Our starting design is a nanobody of 116 residues, modelled with its three CDR loops and part of its framework against a bacterial HTH hxlR-type domain-containing protein. Every structure and every verdict on binding here comes from computation, and none has been checked by experiment.

The target: MTRKERKEKYKCSVEYTLSFIGGKWKPIILWHLGIEGTHRYGELKKKLNGINHKMLTQQLKELVEDGLVNRVEYPQIPPKVEYSMTDKGMQFIDILKLMHEWGNNN

The starting nanobody: QVQLQESGGGLVQAGGSLRLSCVASGRTDNIENMVWFRQAPGKERKFVAAIYGDITSYAESVKGRFTISRDNAKNTVHLQMNSLKPEDTAVYYCHSYERNSDDLYWGKGTQVTVSS

Predicted structure:
């Protein structure tokens, strides 16, 4: 879905934002990557209690496709794959900090 | 454009303490998170602790023993490691993202060895 099509579909700005980070897992993934830095797949899975392999793979794929997360494969044997925030992904960290603050105080 | 340098590692007996430092130099105005990782020989790198503004996060294995803090100047981060155990033996790395860029930064590491 293009940015233009997405803007047309989600006229409410909050809804548009949720089209990127909505759901149980995407905000939590972005929080760990933004606060705690670069992760391998298994490190994320351990931090996301209850997520199964299929769900984590799909969530990461969507975040990479939306330009919020980088996936980098390092040329070694066996290959090492790391996930990190993009600059675009880091734009959400201030929103996630507000969610954290509310959660911490309520 | 940013360089991270760790210091404060060394050899210590179990139950002892060490204080690690990570100094960021260069264009540090957009460095908001600072993260400690550690890697024991033959093992995967593991998260230890992070600081982002006033937010801190700790791996379960170090909670209550390690404390991460930041200097008022915001270019130096410390890891106070108390009640050290042999399983804390590792090379400790600091890591950071730069805001407004896709750049990732890693330090070269500092060795911590805890003898029994």
């Amino acid at each position: 879905m293009t940015r233009k099509e997405r803007k047309e579909k989600y006229k409410c700005s909050v809804e548009y934002t949720l089209s990127f980070i909505g759901g149980k897992w995407k905000p939590i993934i972005l929080w760990h990557l933004g606060i705690e830095g670069t992760h391998r797949y298994g490190e994320l899975k351990k931090k996301l209690n209850g997520i199964n392999h299929k769900m984590l793979t799909q969530q990461l794929k969507e975040l990479v496709e939306d330009g919020l997360v980088n996936r980098v494969e390092y040329p070694q044997i066996p290959p090492k794959v790391e996930y990190s925030m993009t600059d675009k992904g880091m734009q959400f960290i201030d929103i996630l900090k507000l969610m954290h603050e509310w959660g911490n105080n309520n | 454009q940013v360089q991270l340098q760790e210091s404060g590692g060394g050899l210590v007996q179990a139950g002892g303490s060490l204080r690690l430092s990570c100094v960021a130099s260069g264009r540090t105005d957009n460095i908001e998170n600072m993260v400690w990782f550690r890697q024991a020989p033959g093992k995967e790198r593991k998260f230890v602790a992070a600081i982002y503004g006033d937010i801190t996060s700790y791996a379960e294995s170090v909670k209550g023993r390690f404390t991460i803090s930041r200097d008022n100047a915001k270019n130096t981060v410390h890891l106070q490691m108390n009640s050290l155990k042999p399983e804390d033996t590792a090379v400790y790395y600091c890591h950071s993202y730069e805001r407004n860029s896709d750049d990732l930064y890693w330090g070269k590491g500092t060795q911590v060895t805890v003898s029994s």

Residues are numbered sequentially along each chain, without an antibody numbering scheme. The nanobody straddles the end of a target helix, L33 to E36, and the loop that follows, G37 and T38. CDR1 meets that helix end, while CDR2 covers the target's I35 and E36 and reaches W31, I93, K97 and H100. CDR3 runs from the loop across the target's S84 and M85 to D87 and M90. In the framework, F47 touches the target's E36, and R45 forms a salt bridge with its E82 while lying near the like charge of its K80. Each mutant is compared with the parent sequence, meaning the best design so far.

We begin in CDR1 with D29F, which is computed to be unfavorable. D29 has no steady contact with the target, yet with phenylalanine there the model cannot place the nanobody reliably. The contacts don't explain this, though exchanging a small charged group for an oily ring could alter the loop's shape.

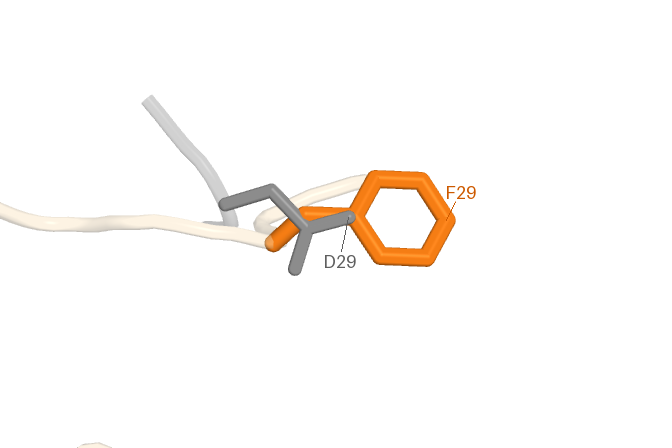
D29F, with the old side chain in gray and the new in orange; target residues are blue in these close-ups, but none is near enough to appear here. In every panel, a dashed line is a polar contact in that particular model; the text goes by what most predictions agree on, which may be fewer bonds.

L104I, in CDR3, makes binding far less likely, by the model. The leucine rests against the target's S84, and the mutant has no dependable binding geometry. The two side chains are equally large and similarly hydrophobic, but isoleucine branches right beside the backbone, so shape is the likely issue.

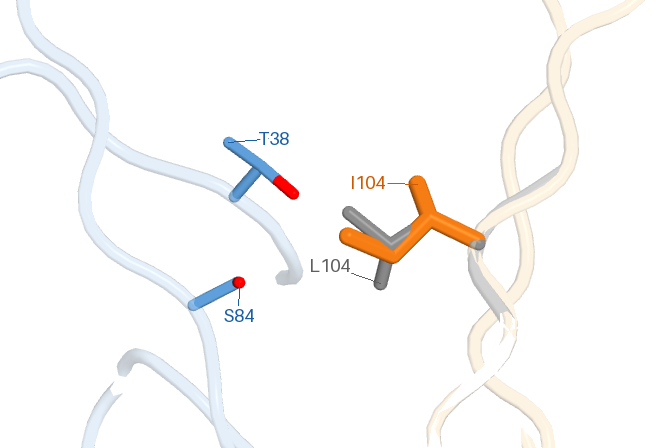
L104I overlaid on the parent's pose, with target T38 and S84.

Also in CDR3, H95M is computed to be strongly unfavorable. The histidine lies against the target's G37 and T38 and hydrogen-bonds to both the backbone and the side chain of T38. Methionine offers bulk without the ring's polar nitrogens, which probably explains why no clear complex emerges.

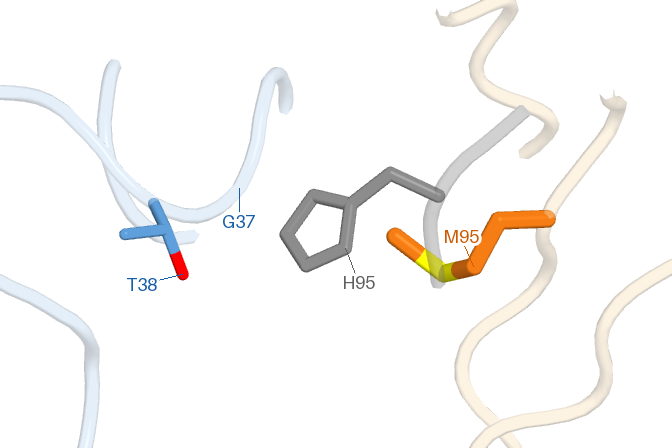
H95M beside target G37 and T38.

With Y97D, the model finds binding much less likely. This CDR3 tyrosine hydrogen-bonds to the backbone of the target's L33, T38 and M85, and nestles among L33, G34, G37, S84, M85 and M90. The mutant's placement is uncertain. Aspartate is presumably too short to fill that space, and it brings a charge into partly hydrophobic surroundings.

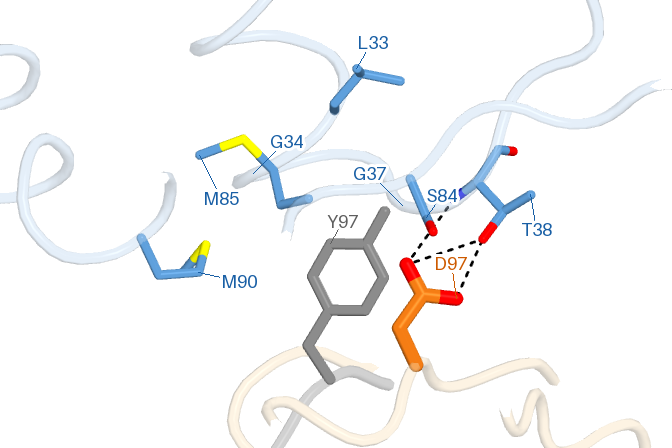
Y97D among target L33, G34, G37, T38, S84, M85 and M90.

Moving to CDR2, A50P is computed to be highly unfavorable. The alanine's methyl group touches the target's I35 and E36, and with proline the model settles on no arrangement. Proline restricts the backbone and removes its amide hydrogen, so it may distort the nanobody just where the two proteins come close.

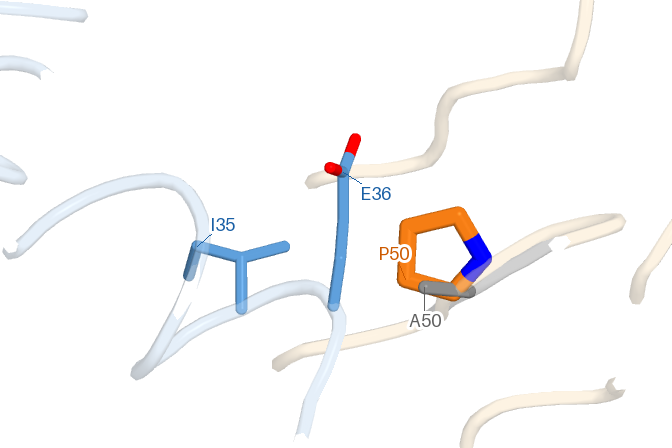
A50P superimposed on the parent's pose, with target I35 and E36.

The CDR1 mutant N33E is far less likely to bind, by the model. N33 hydrogen-bonds to the backbone of the target's G34, and the mutant loses any well-defined position. Carbonyl oxygens at a helix end favor hydrogen-bond donors. Asparagine can donate, whereas the longer, negative glutamate normally cannot, which is a plausible cause.

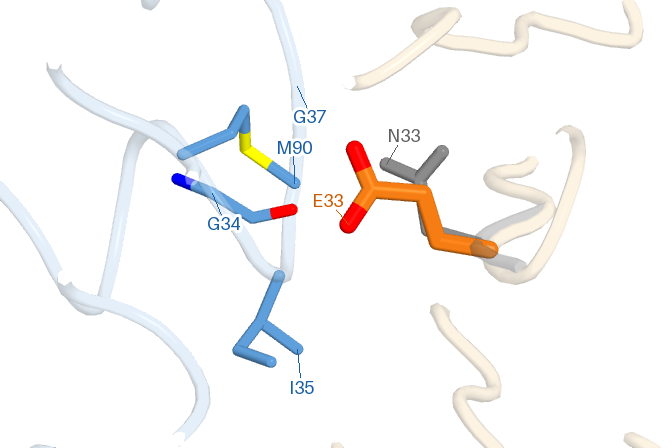
N33E laid over the parent's pose, near target G34, I35, G37 and M90.

Back in CDR3, D102N comes out as unfavorable in the computation. D102 hydrogen-bonds to the backbone of the target's D87, and with asparagine the docking becomes unreliable. The shape hardly changes, so the inference is that a charged carboxylate makes a better partner for that backbone than a neutral amide.

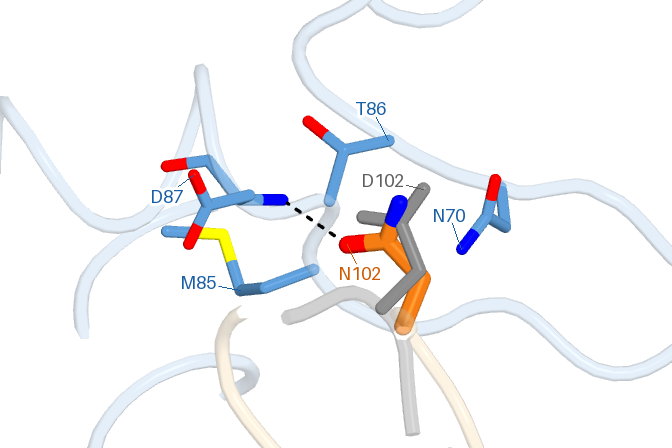
D102N with target N70, M85, T86 and D87.

For Y52W, the computed effect is strongly unfavorable. This CDR2 tyrosine leans on the target's I35, I93 and K97, a surface of hydrophobic side chains and the lysine's hydrocarbon stem. Tryptophan is aromatic too, but gives no convincing complex. Its larger double ring may not fit the space.

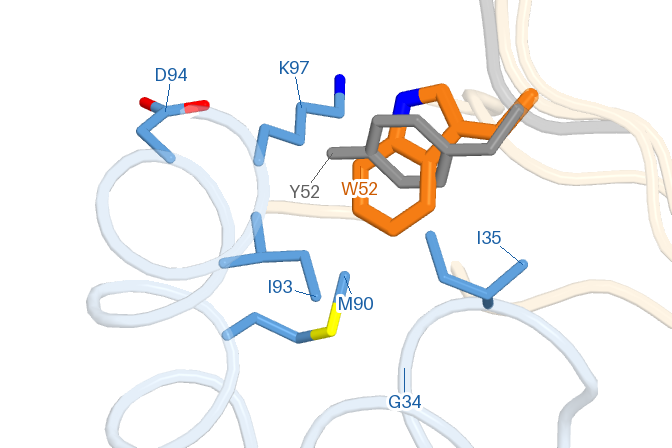
Y52W with target G34, I35, M90, I93, D94 and K97.

At the same position, Y52K leaves the nanobody much less likely to bind, by the model, and its orientation is unresolved. Lysine replaces the flat ring against the target's I35 and I93 with a flexible chain and could put a positive charge near K97. Taken with the tryptophan, this suggests a site particular about both shape and chemistry.

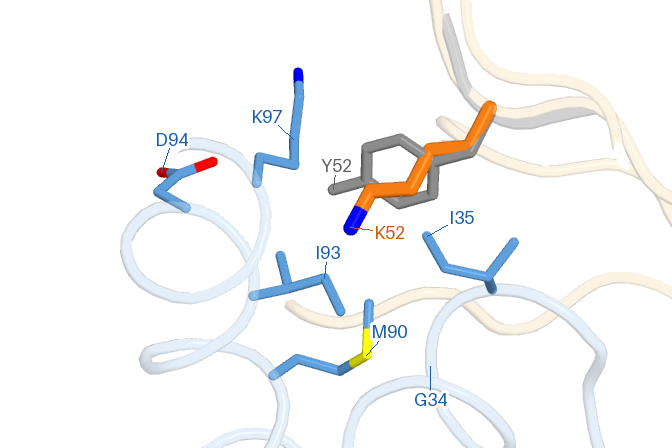
Y52K set onto the parent's pose, with target G34, I35, M90, I93, D94 and K97.

V35A, in CDR1, is computed to be unfavorable. The nanobody's valine touches the target's E36, and once it is trimmed the model is unsure how the proteins meet. Even a charged residue like glutamate has a hydrocarbon stem to rest against, and alanine may leave a gap beside it.

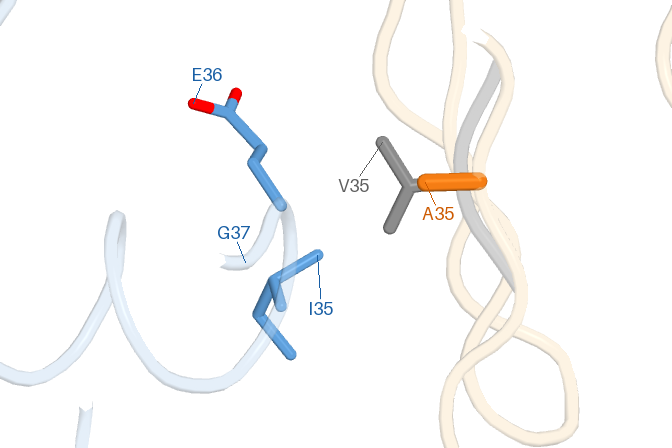
V35A next to target I35, E36 and G37.

By the model, the CDR3 substitution S101P makes binding far less likely. The serine only grazes the target's D87, so little direct contact is at stake, yet the mutant has no trustworthy placement. Its neighbors N100 and D102 both hydrogen-bond to that target residue, and proline may bend the loop out of register.

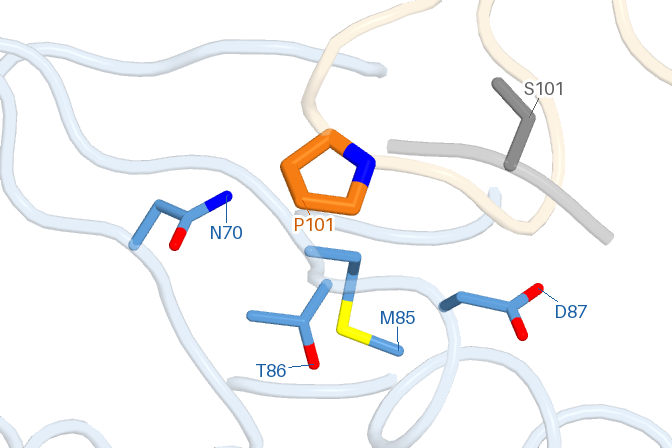
S101P overlaid on the parent's pose, with target N70, M85, T86 and D87.

S101R, in turn, is computed to be about neutral. The serine's glancing contact becomes a hydrogen bond from the arginine's backbone to the target's D87, with no salt bridge despite the opposite charges. The nanobody's Y97 gains hydrogen bonds to the backbone and side chain of D87, but loses its bond to L33 and its contact with G37 and S84. Gains and losses appear to cancel, and the position seems more sensitive to backbone freedom than to side-chain size. The starting design remains the parent sequence.

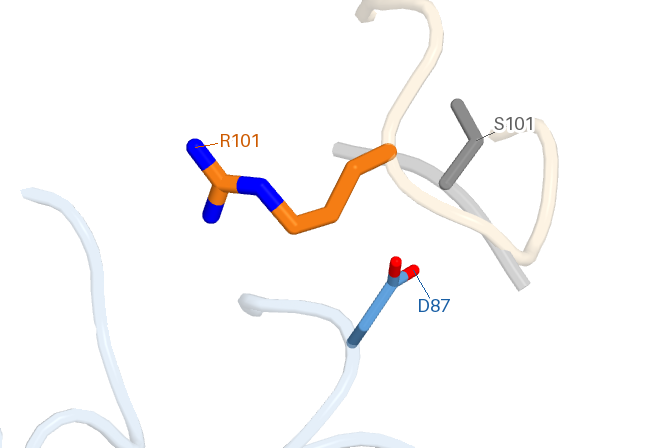
S101R beside target D87.

Y97S is computed to be very unfavorable. Serine keeps a hydroxyl but holds it close to the main chain, probably out of reach of the target backbone at L33, T38 and M85, and no definite complex results. As with aspartate, the likely problem is losing the long ring that fills the space between the target's G34 and M90.

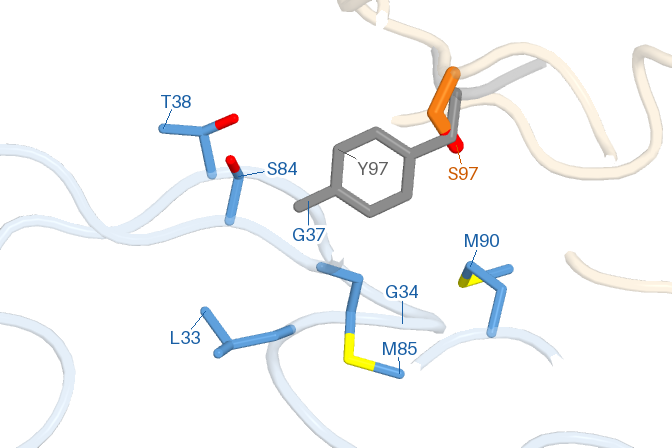
Y97S superimposed on the parent's pose, among target L33, G34, G37, T38, S84, M85 and M90.

The CDR3 mutant N100Y is more likely to bind, by the model. Asparagine and tyrosine both hydrogen-bond to the target's D87 through their own backbone, so the contacts don't explain the difference. The ring might help the loop hold its shape, but that is a guess. N100Y is carried forward into the parent sequence.

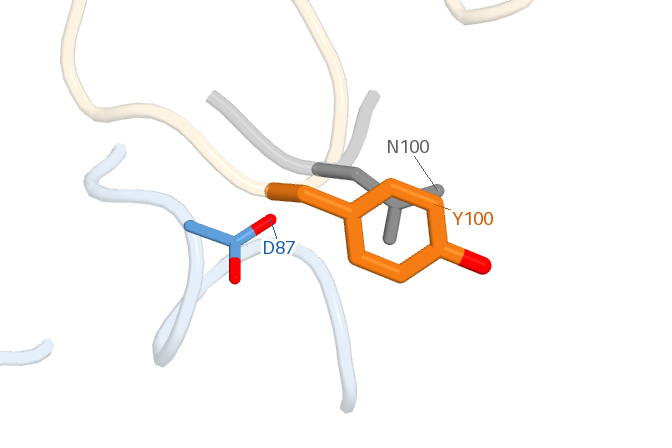
N100Y beside target D87.

On that background, E32Y in CDR1 is computed to be favorable. The glutamate has no lasting contact with the target, whereas the tyrosine hydrogen-bonds to D87 and lies against D87 and M90. Next door, the nanobody's N33 gains a hydrogen bond to the backbone of the target's I35. The chemistry seems well matched: a negative group that could repel D87 gives way to a hydroxyl that can donate to it, on a ring that suits methionine. The parent sequence now carries E32Y/N100Y.

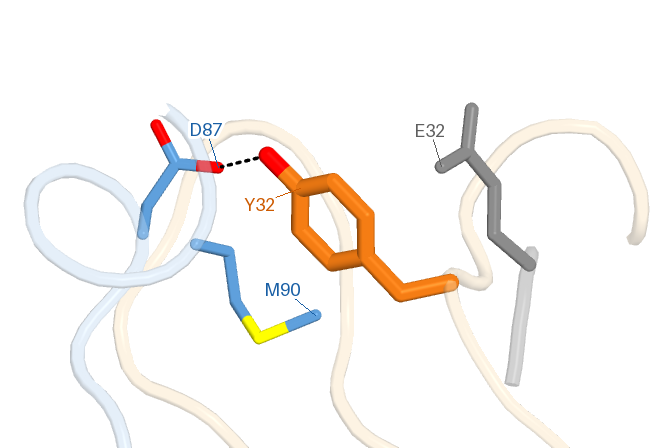
E32Y with target D87 and M90.

Y52F makes binding much less likely, by the model. In this parent, the CDR2 tyrosine sits against the target's I35, M90 and I93, and removing just its hydroxyl leaves the complex poorly defined. No hydrogen bond from that group to the target is seen, so the contacts don't account for the loss. With tryptophan and lysine also faring badly on the earlier parent, the site seems to need tyrosine's particular pairing of ring and polar tip.

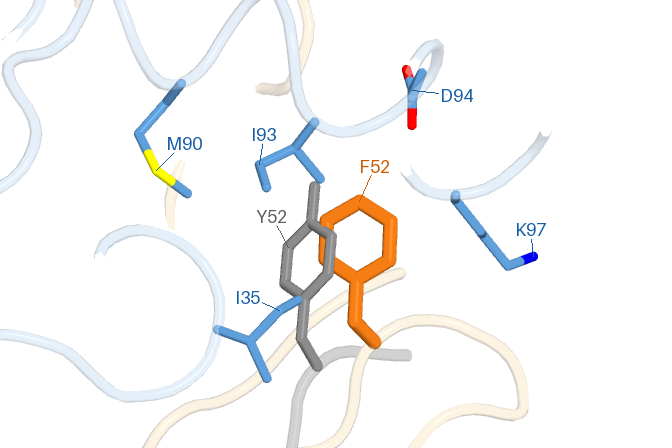
Y52F with target I35, M90, I93, D94 and K97.

Nearby in CDR2, S57I is computed to be strongly unfavorable. The serine touches the target's E36 and hydrogen-bonds to it, and the mutant cannot be positioned with any certainty. Isoleucine likely crowds the glutamate while depriving it of a polar partner.

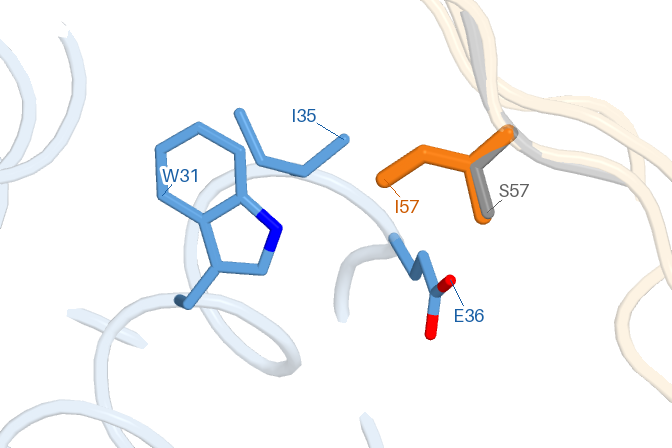
S57I laid over the parent's pose, with target W31, I35 and E36.

The best design overall is E32Y/N100Y. It is far more likely to bind than the starting design, by the model, although its predicted interface is only moderately confident. It also shows a salt bridge from framework E44 to the target's R40, which no mutant tests directly.

Its sequence: QVQLQESGGGLVQAGGSLRLSCVASGRTDNIYNMVWFRQAPGKERKFVAAIYGDITSYAESVKGRFTISRDNAKNTVHLQMNSLKPEDTAVYYCHSYERYSDDLYWGKGTQVTVSS

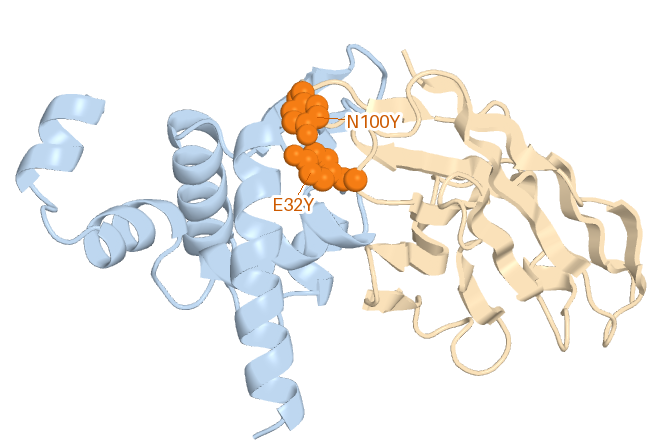
The whole final complex, with the target in pale blue, the nanobody in pale orange and the E32Y/N100Y side chains as orange spheres.

So what does this target want from a binder? The predictions favor a close fit around its helix end and loop, from L33 to T38, with hydrogen bonds to the backbone there. On the nanobody, that means a long aromatic side chain with a polar tip in Y97, a polar ring in H95 and a neutral donor in N33. The target's E36 is best met by the small hydroxyl of S57 and the bulk of V35. Its hydrophobic I35, M90 and I93 favor tyrosine at position 52, with a compact A50 beside I35. Around its D87, the predictions favor tyrosines at nanobody positions 32 and 100 and aspartate at 102, while 101 accepts serine or arginine.

The predictions argue against shrinking Y97 or V35, acidic side chains at 32 or 33, proline at 50 or 101, and hydrophobic replacements for D29, S57 or H95. Even changes as conservative as Y52F, D102N and L104I are computed to be unfavorable. Both predicted gains come at the edge of the interface near the target's D87, from side chains that start with no steady contact of their own.